# Side-chain changes in a minibinder against a RES domain-containing protein

The site on this target, a RES domain-containing protein from Gammaproteobacteria, is mostly nonpolar: leucines, valines, isoleucines and prolines spread over helices, a strand and loops, with a few glutamates among them. Such a surface offers few side-chain hydrogen bonds to orient a partner, which has to cover it while remaining folded and soluble.

Target sequence: MTKVAWRISNYTDLSGIGGTITAGRWHHKGQPVVYLADSPATALLEVLVHFEMSIDELPDQFTLLRVELPSSASEMSVEASLPEAWPQQQQLTRSLGSQWLNESNSLLLKVPTVIVPHNCNYLFNPRHPDASLARLSVEQFPLDLRLIG

Starting minibinder, 77 residues: SQYERDRAILIEAIKALIEGTKKELKKAEKEGKGQEEAIKAYKGLLDFFDNTDLYALAASELFKIIMSTARTLKAVQ

Predicted structure:
Amino acid sequence: MTKVAWRISNYTDLSGIGGTITAGRWHHKGQPVVYLADSPATALLEVLVHFEMSIDELPDQFTLLRVELPSSASEMSVEASLPEAWPQQQQLTRSLGSQWLNESNSLLLKVPTVIVPHNCNYLFNPRHPDASLARLSVEQFPLDLRLIG
Amino acid sequence: SQYERDRAILIEAIKALIEGTKKELKKAEKEGKGQEEAIKAYKGLLDFFDNTDLYALAASELFKIIMSTARTLKAVQ
């Protein structure tokens, strides 16, 4: 009954401090937020594609966050309200995500991915009262393609 | 093993890209107009994957396939 979501990040907590430092597709700079994927494969794909990593740039290990959320965790969705060309409208998506963060009406916001439009990601609002219900486990999974051949 | 875990995650990422490509192809074919380049790209990707045994590939080959596939999808979207 719990929902499980995933993130690859060196920030090994759910404070969302990375969102305060850098804007993203769904938030303006300065807002605490955590981007979560619906699977480890989706999390990896997002990191590899977003940073356009070459095999020489890969770390020896990725830090994988597993986030367990109770089934009672509140969730909203933006996908039905997005225009067809939403991937090219970064100001729109930033405004929608930032508004959701400010209103704090749910713990999670379900958002579509750019590369795999039928998979989803979640924004997690660290300032929502239910954020403390999240259970985080951290593991390393080594993915060193340089050593494998 | 750790090598098997690494490959399994890469294969799952490729499977996600394949499923996304199938759905984008259906959407582009239904729309038709202005989608000719995208349809050609999606069909090319799916044909490549139909003729590729992902489980026979090394992790580095799977990684390169992920990056080239994602690049192609970005270029036509």

All structures and binding outcomes described here were computed rather than measured. Each variant was made from the running best and compared with it.

## L10R and K23I

The predicted effect of L10R with K23I, judged against the starting design, was an improvement in binding. In binder helix 1, L10 had grazed target L44 and L143, and R10 extended that light contact to P142 and D144. Binder K23 had no steady partner, whereas I23 packed against target P117. Binder Q2 also gained a hydrogen bond to the target Q140 backbone, and binder I9 gained packing on target P40.

Arginine near an aspartate and isoleucine on a proline ring are both plausible gains, but their contributions were not separated. Both changes were carried forward.

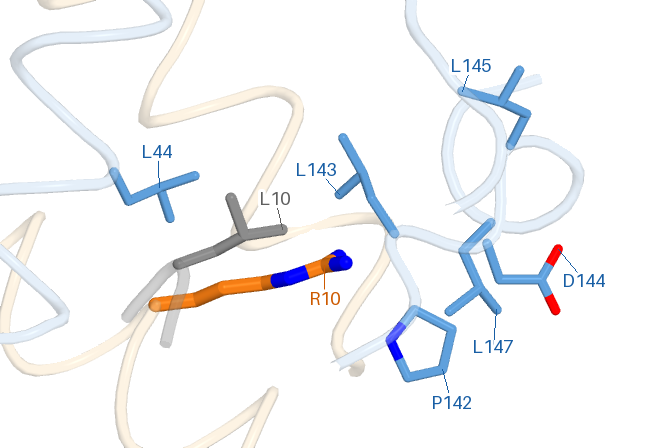
L10R, with the old side chain in gray, the new one in orange, and target residues including L44, P142, L143 and D144 in blue. In every panel, a dashed line is a polar contact in that particular model; only those that persist from model to model count as bonds in the text.

## S60I

S60I was predicted to be strongly unfavorable for binding. S60, in binder helix 3, had rested against target L147, and with isoleucine there the binder could not be placed reliably. The space may be too tight for a larger, branched side chain.

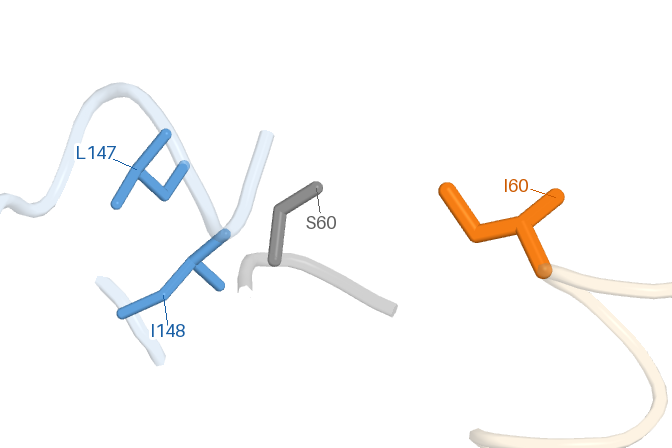
S60I, laid onto the earlier design's pose, beside target L147 and I148.

## L73M and K74H

With L73M and K74H, modelled binding suffered badly. In binder helix 3, L73 had brushed target I115 and K74 had formed a salt bridge with target E52. The variant had no dependable pose. A shorter, mostly neutral histidine would replace that lysine poorly, though the methionine may also have contributed.

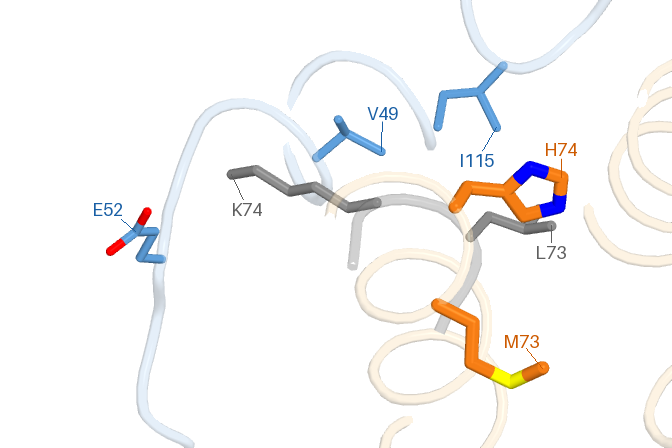
L73M and K74H, overlaid on the earlier pose, with target V49, E52 and I115.

## R10N

Our model suggested that R10N hindered recognition of the target. Asparagine kept only the faint contact with target L44, losing those with P142, L143 and D144, and binder Q2 lost its hydrogen bond to target Q140. Arginine's reach, and perhaps its charge, seemed useful here.

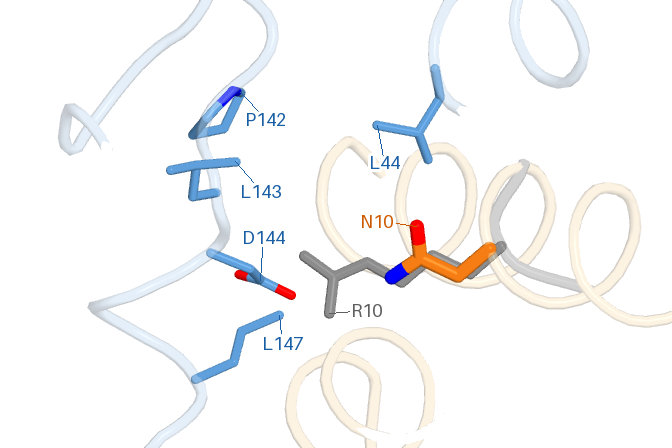
R10N near target L44, P142, L143 and D144.

## G20Y

Introducing G20Y gave no appreciable shift in predicted binding. G20, in binder helix 1, had lightly touched target I115 and P117, while tyrosine packed against I115 alone. That firmer contact brought no evident advantage, and the running best kept glycine.

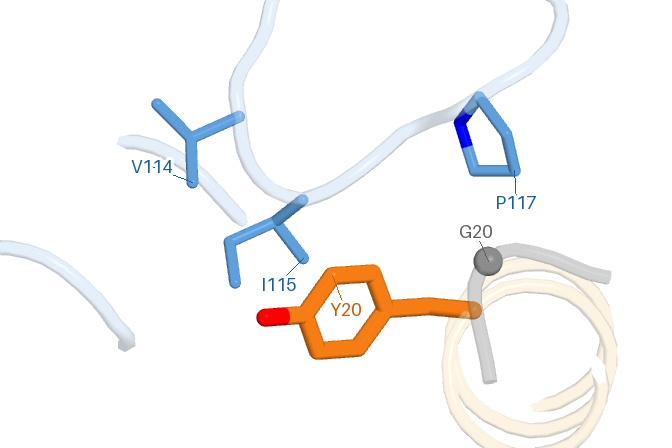
G20Y beside target V114, I115 and P117.

## A70L

The modelled interaction of the A70L variant gained greatly in strength over the running best. A70, in binder helix 3, had only just reached target V49, whereas leucine packed against V49 and M53. Burying more nonpolar surface probably outweighed two losses: binder I9's packing on target A41, and the salt bridge from binder K74 to target E52. This variant became the running best.

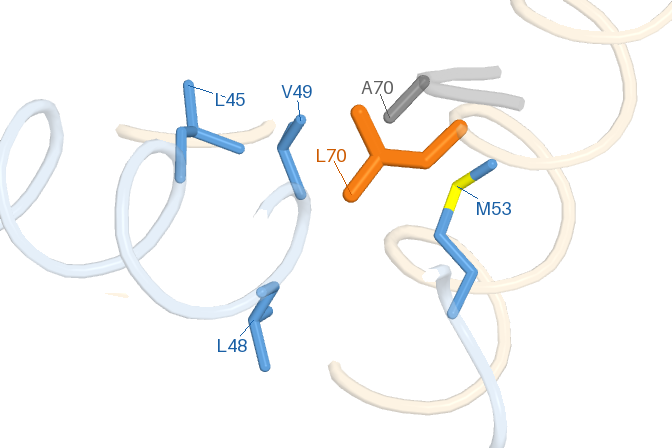
A70L among target L45, L48, V49 and M53.

## Q2K

The computed effect of Q2K on binding was a large reduction. Q2, at the start of binder helix 1, had hydrogen-bonded to the backbone of target Q140, and the lysine variant yielded no trustworthy pose. A longer, positively charged side chain may be poorly tolerated at this end of the helix.

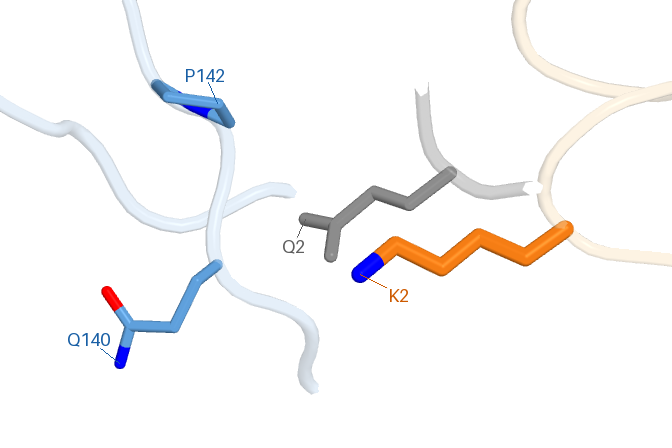
Q2K, superimposed on the earlier pose, near target Q140 and P142.

## L17F

L17F came out as highly unfavorable for predicted binding. L17, in binder helix 1, had packed against target L45. Phenylalanine also reached target I115 and V116, but the binder shifted. Binder Q2 and R10 lost their hydrogen bonds to the backbone of target Q140 and P142, and binder D6 came away from target F141. The ring apparently made room for itself at the expense of contacts farther along the helix.

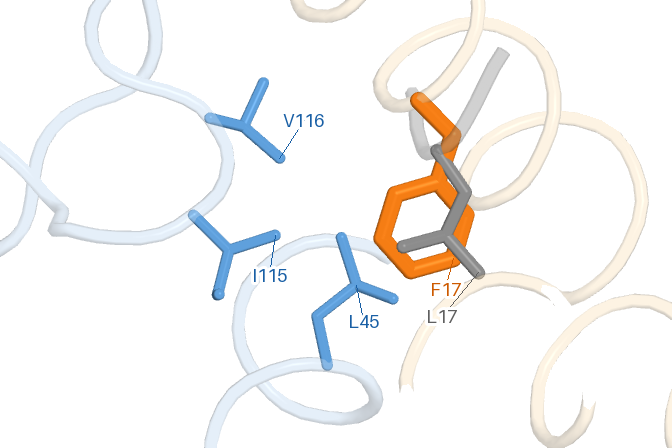
L17F with target L45, I115 and V116.

## L17K

As for L17K, predicted binding suffered severely. The change replaced the leucine lying against target L45, and no convincing placement remained. Burying a charge on that nonpolar surface would probably be costly. Together with L17F, this suggested that both size and polarity matter here.

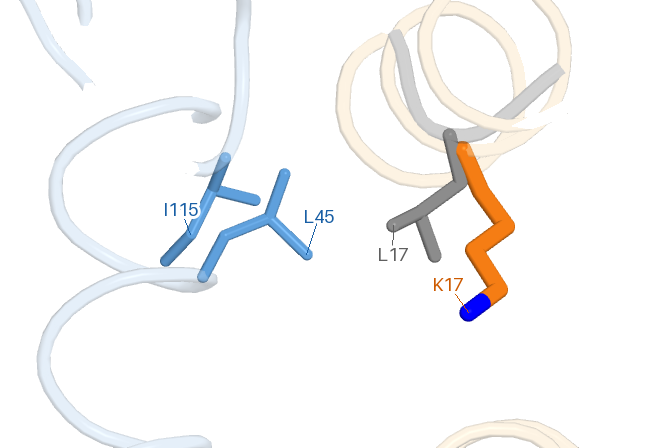
L17K, laid onto the earlier pose, beside target L45 and I115.

## Y3E

Our model indicated that Y3E impaired recognition of the target. Neither residue at this helix 1 position held a steady target contact, although binder D6 lost its packing on target F141. The effect was presumably indirect, and the contacts did not reveal its cause.

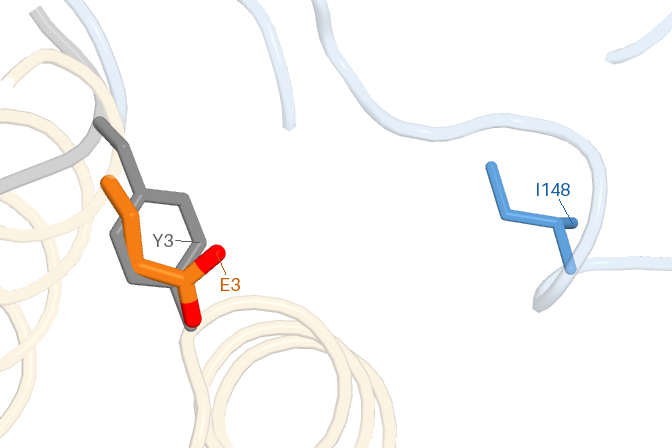
Y3E with target I148.

## E12Y and A59G

Introducing E12Y with A59G produced a steep decline in predicted binding. E12, in binder helix 1, had skimmed target A41, while A59, in helix 3, had no stable contact. The variant could not be positioned with confidence. Tyrosine could crowd the interface and glycine could loosen its helix, but this variant alone could not distinguish the two.

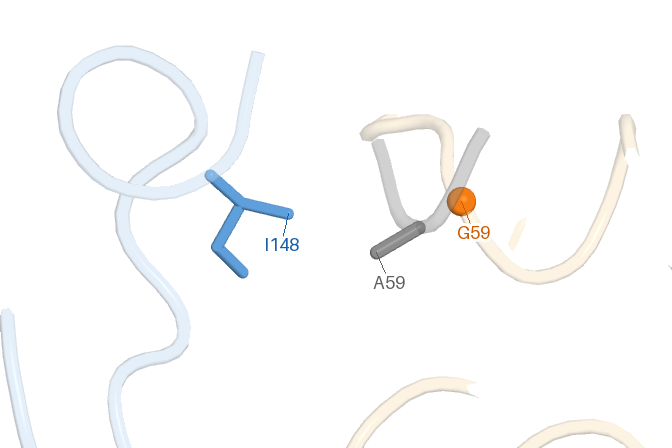
A59G, overlaid on the earlier pose, with target I148.

## Q2V

The modelled interaction of the Q2V variant kept about the strength of the running best. Valine's side chain cannot hydrogen-bond, and it made no steady contact. However, binder R5 took over the bond to the target Q140 backbone, and binder K74 regained its salt bridge with target E52. These gains may have compensated, so losing glutamine's bond is unlikely to be the whole explanation for Q2K. The running best kept Q2.

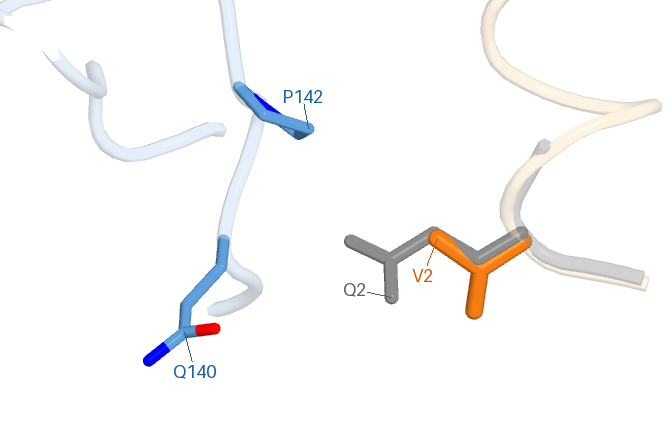
Q2V near target Q140 and P142.

## I9M and K64E

Judged against the running best, the expected effect of I9M with K64E was a reduction in binding. In binder helix 1, methionine retained isoleucine's packing on target P40 and L44 but lost F141. In helix 3, K64 had no steady partner, and E64 grazed target L147. Binder A13 also lost target A41.

New contacts, from binder Q2 to target F141 and from binder M67 and K74 to target E52, did not make up the difference. Either a poorer fit at position 9 or a carboxylate near nonpolar surface could have been responsible.

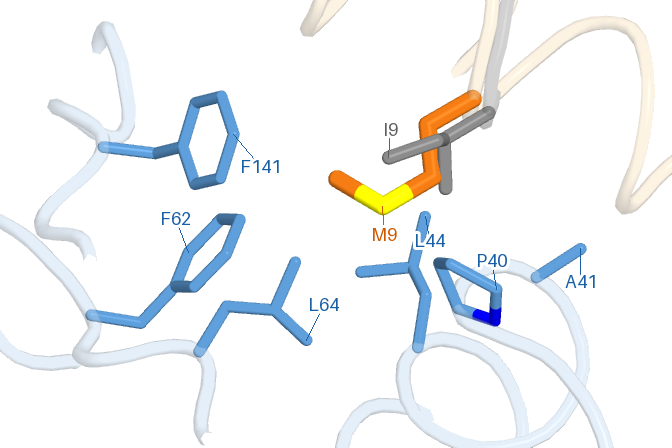
I9M among target residues including P40, A41, L44 and F141.

## E12Y

E12Y alone was computed to be very unfavorable for binding. Tyrosine turned a marginal contact with target A41 into packing, while binder A16 lost its contact with target V116. The ring may have disturbed the seating of helix 1, although these small differences hardly explain so large a loss. The change evidently did not need A59G to do harm.

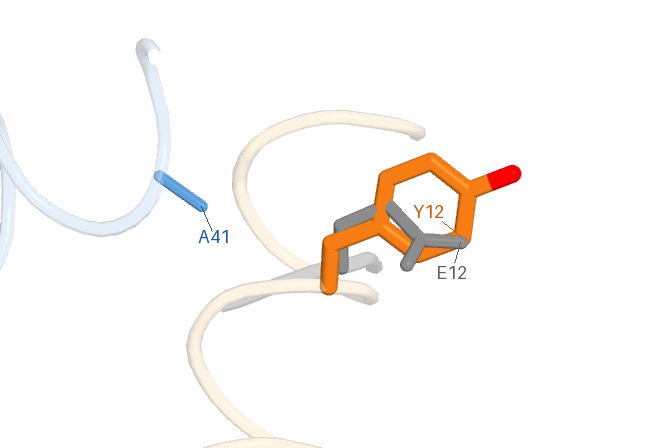
E12Y beside target A41.

## S60L

In the case of S60L, modelled binding suffered heavily. Binder S60 had lightly touched target L145 in the running best, and leucine left the pose unresolved. As with isoleucine, the likely problem was added bulk, though serine's hydroxyl may also matter.

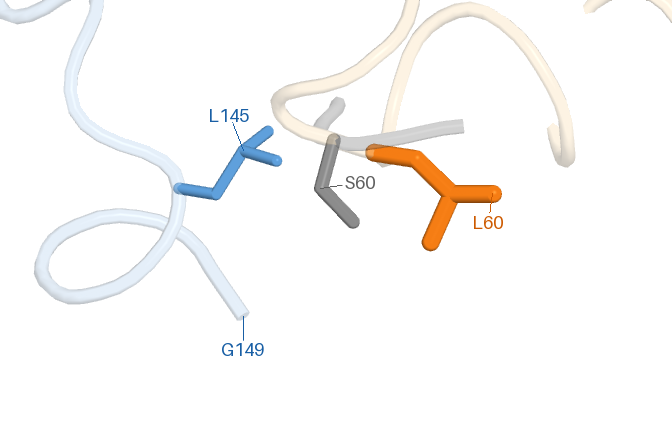
S60L, superimposed on the earlier pose, with target L145 and G149.

## R7K and A75E

Our model suggested that R7K with A75E greatly hindered recognition of the target. Neither R7 in binder helix 1 nor A75 in helix 3 had a persistent target contact, yet the variant had no reliable pose. The contacts did not explain this, and neither change could be singled out.

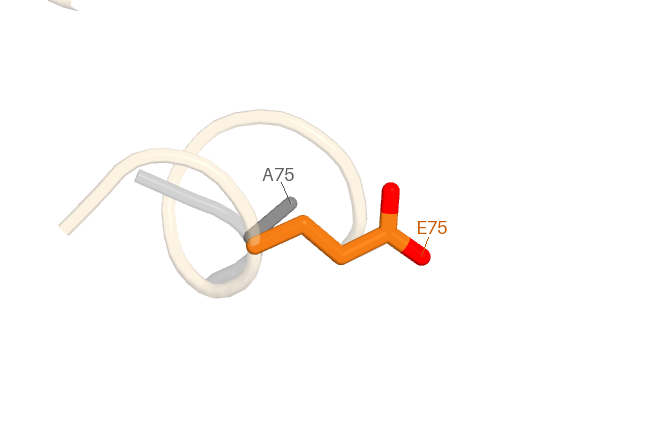
A75E, laid onto the earlier pose, with no target residue close enough to draw.

## G20Y on the A70L background

Introducing G20Y into the running best, which now carried L70, gave an improvement in predicted binding. Glycine had only brushed target P117, whereas tyrosine packed against both I115 and P117. Binder L17 gained target I115 and binder I9 regained target A41, while binder A13 and A16 lost target A41 and V116, respectively.

The earlier, neutral G20Y variant had packed on I115 alone. L70 may have seated the binder so that the ring could also cover the proline, a reminder that a change's value can depend on its background. Y20 was carried forward.

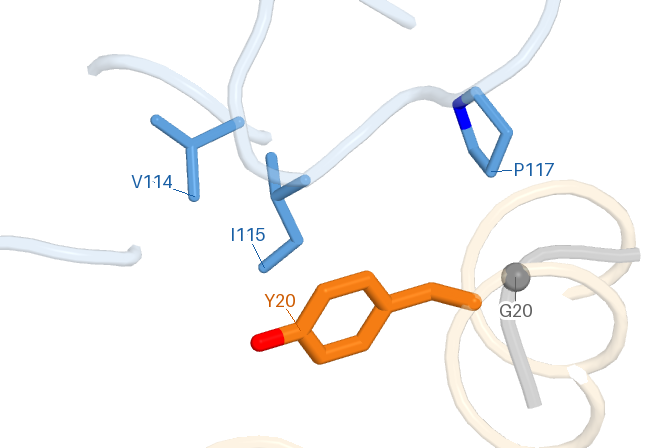
G20Y with target V114, I115 and P117.

## E19V and Y20M

The computed interaction of the variant with E19V and Y20M lost much strength against the running best. In binder helix 1, valine kept glutamate's packing on target P117, but methionine held only I115, giving up P117. Binder L17 lost target I115, and binder S60 and K64 left target L145, with S60 moving to target L147. Losing the ring against the proline would fit both G20Y results, but E19V may share responsibility.

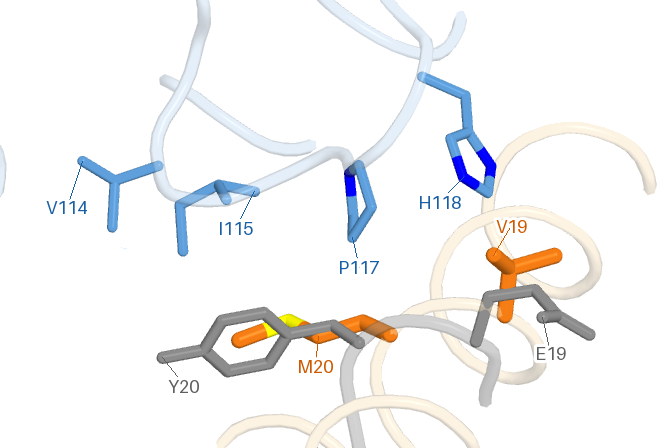
E19V and Y20M beside target V114, I115, P117 and H118.

## A13F

The predicted effect of A13F was a large reduction in binding. A13, in binder helix 1, had packed against target L45. Phenylalanine also reached A41, L44 and L48, and the binder moved. Binder D6 and Y20 picked up target P142 and V49, respectively, but binder Q2, I9 and L17 lost their contacts with target Q140, A41 and I115. As with L17F, a large ring seemed to displace a helix that already lay close to the target.

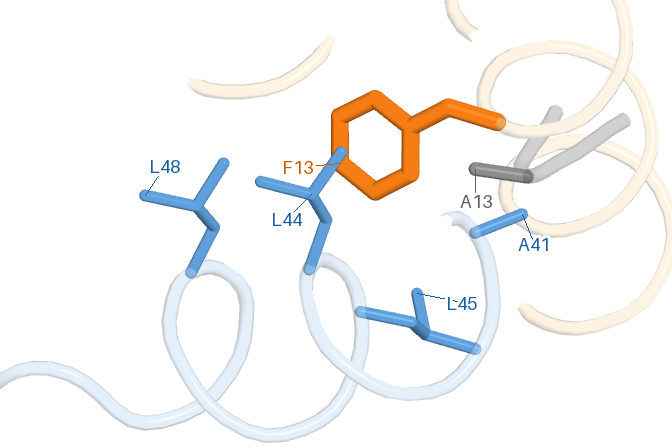
A13F among target A41, L44, L45 and L48.

## The overall best design

The best design carried L10R, K23I, A70L and G20Y. It was predicted to bind far better than the start, and its interface was modelled with confidence.

Final sequence: SQYERDRAIRIEAIKALIEYTKIELKKAEKEGKGQEEAIKAYKGLLDFFDNTDLYALAASELFKIIMSTLRTLKAVQ

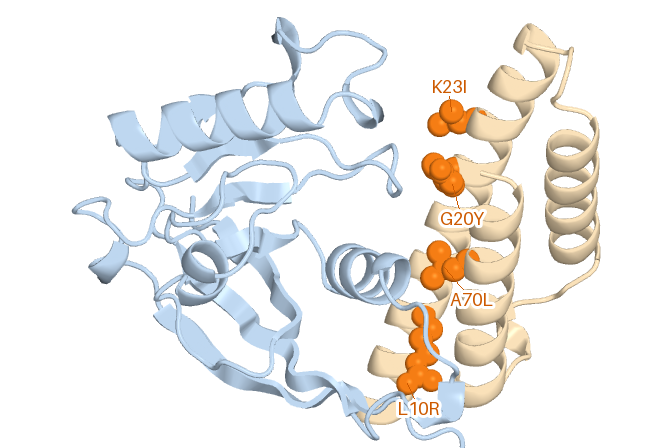
The whole final complex, with the target in pale blue, the binder in pale orange and the side chains that differ from the start as orange spheres.

## What this target wants from a binder

The predictions favored nonpolar packing from two binder helices, with polar contacts toward the ends. On helix 1, that meant I9 against target P40, A41 and F141, and a small A13 and an aliphatic L17 against target L45. An aromatic Y20 covered target I115 and P117, with binder E19 and I23 also on the proline. A long R10 reached the target P142 backbone, and binder R5 paired with target E139. Binder Q2 bonded to the target Q140 backbone, although valine was tolerated in its place.

On helix 3, the predictions favored a small S60 and a leucine over alanine at position 70. In the final complex, binder F63, M67 and L70 all met target L48, with F63 also covering target I55, L58, L143 and L145. Binder S60 and K64 lay against target L145, and binder K74 paired with target E52.

The predictions disfavored aromatic bulk at binder positions 12, 13 and 17, larger aliphatic residues at 60, lysine at 2 or 17, asparagine at 10 and glutamate at 3. Added bulk helped at 70 and, with L70 present, at 20, but where it shifted the whole binder, predicted binding fell despite the extra local contacts.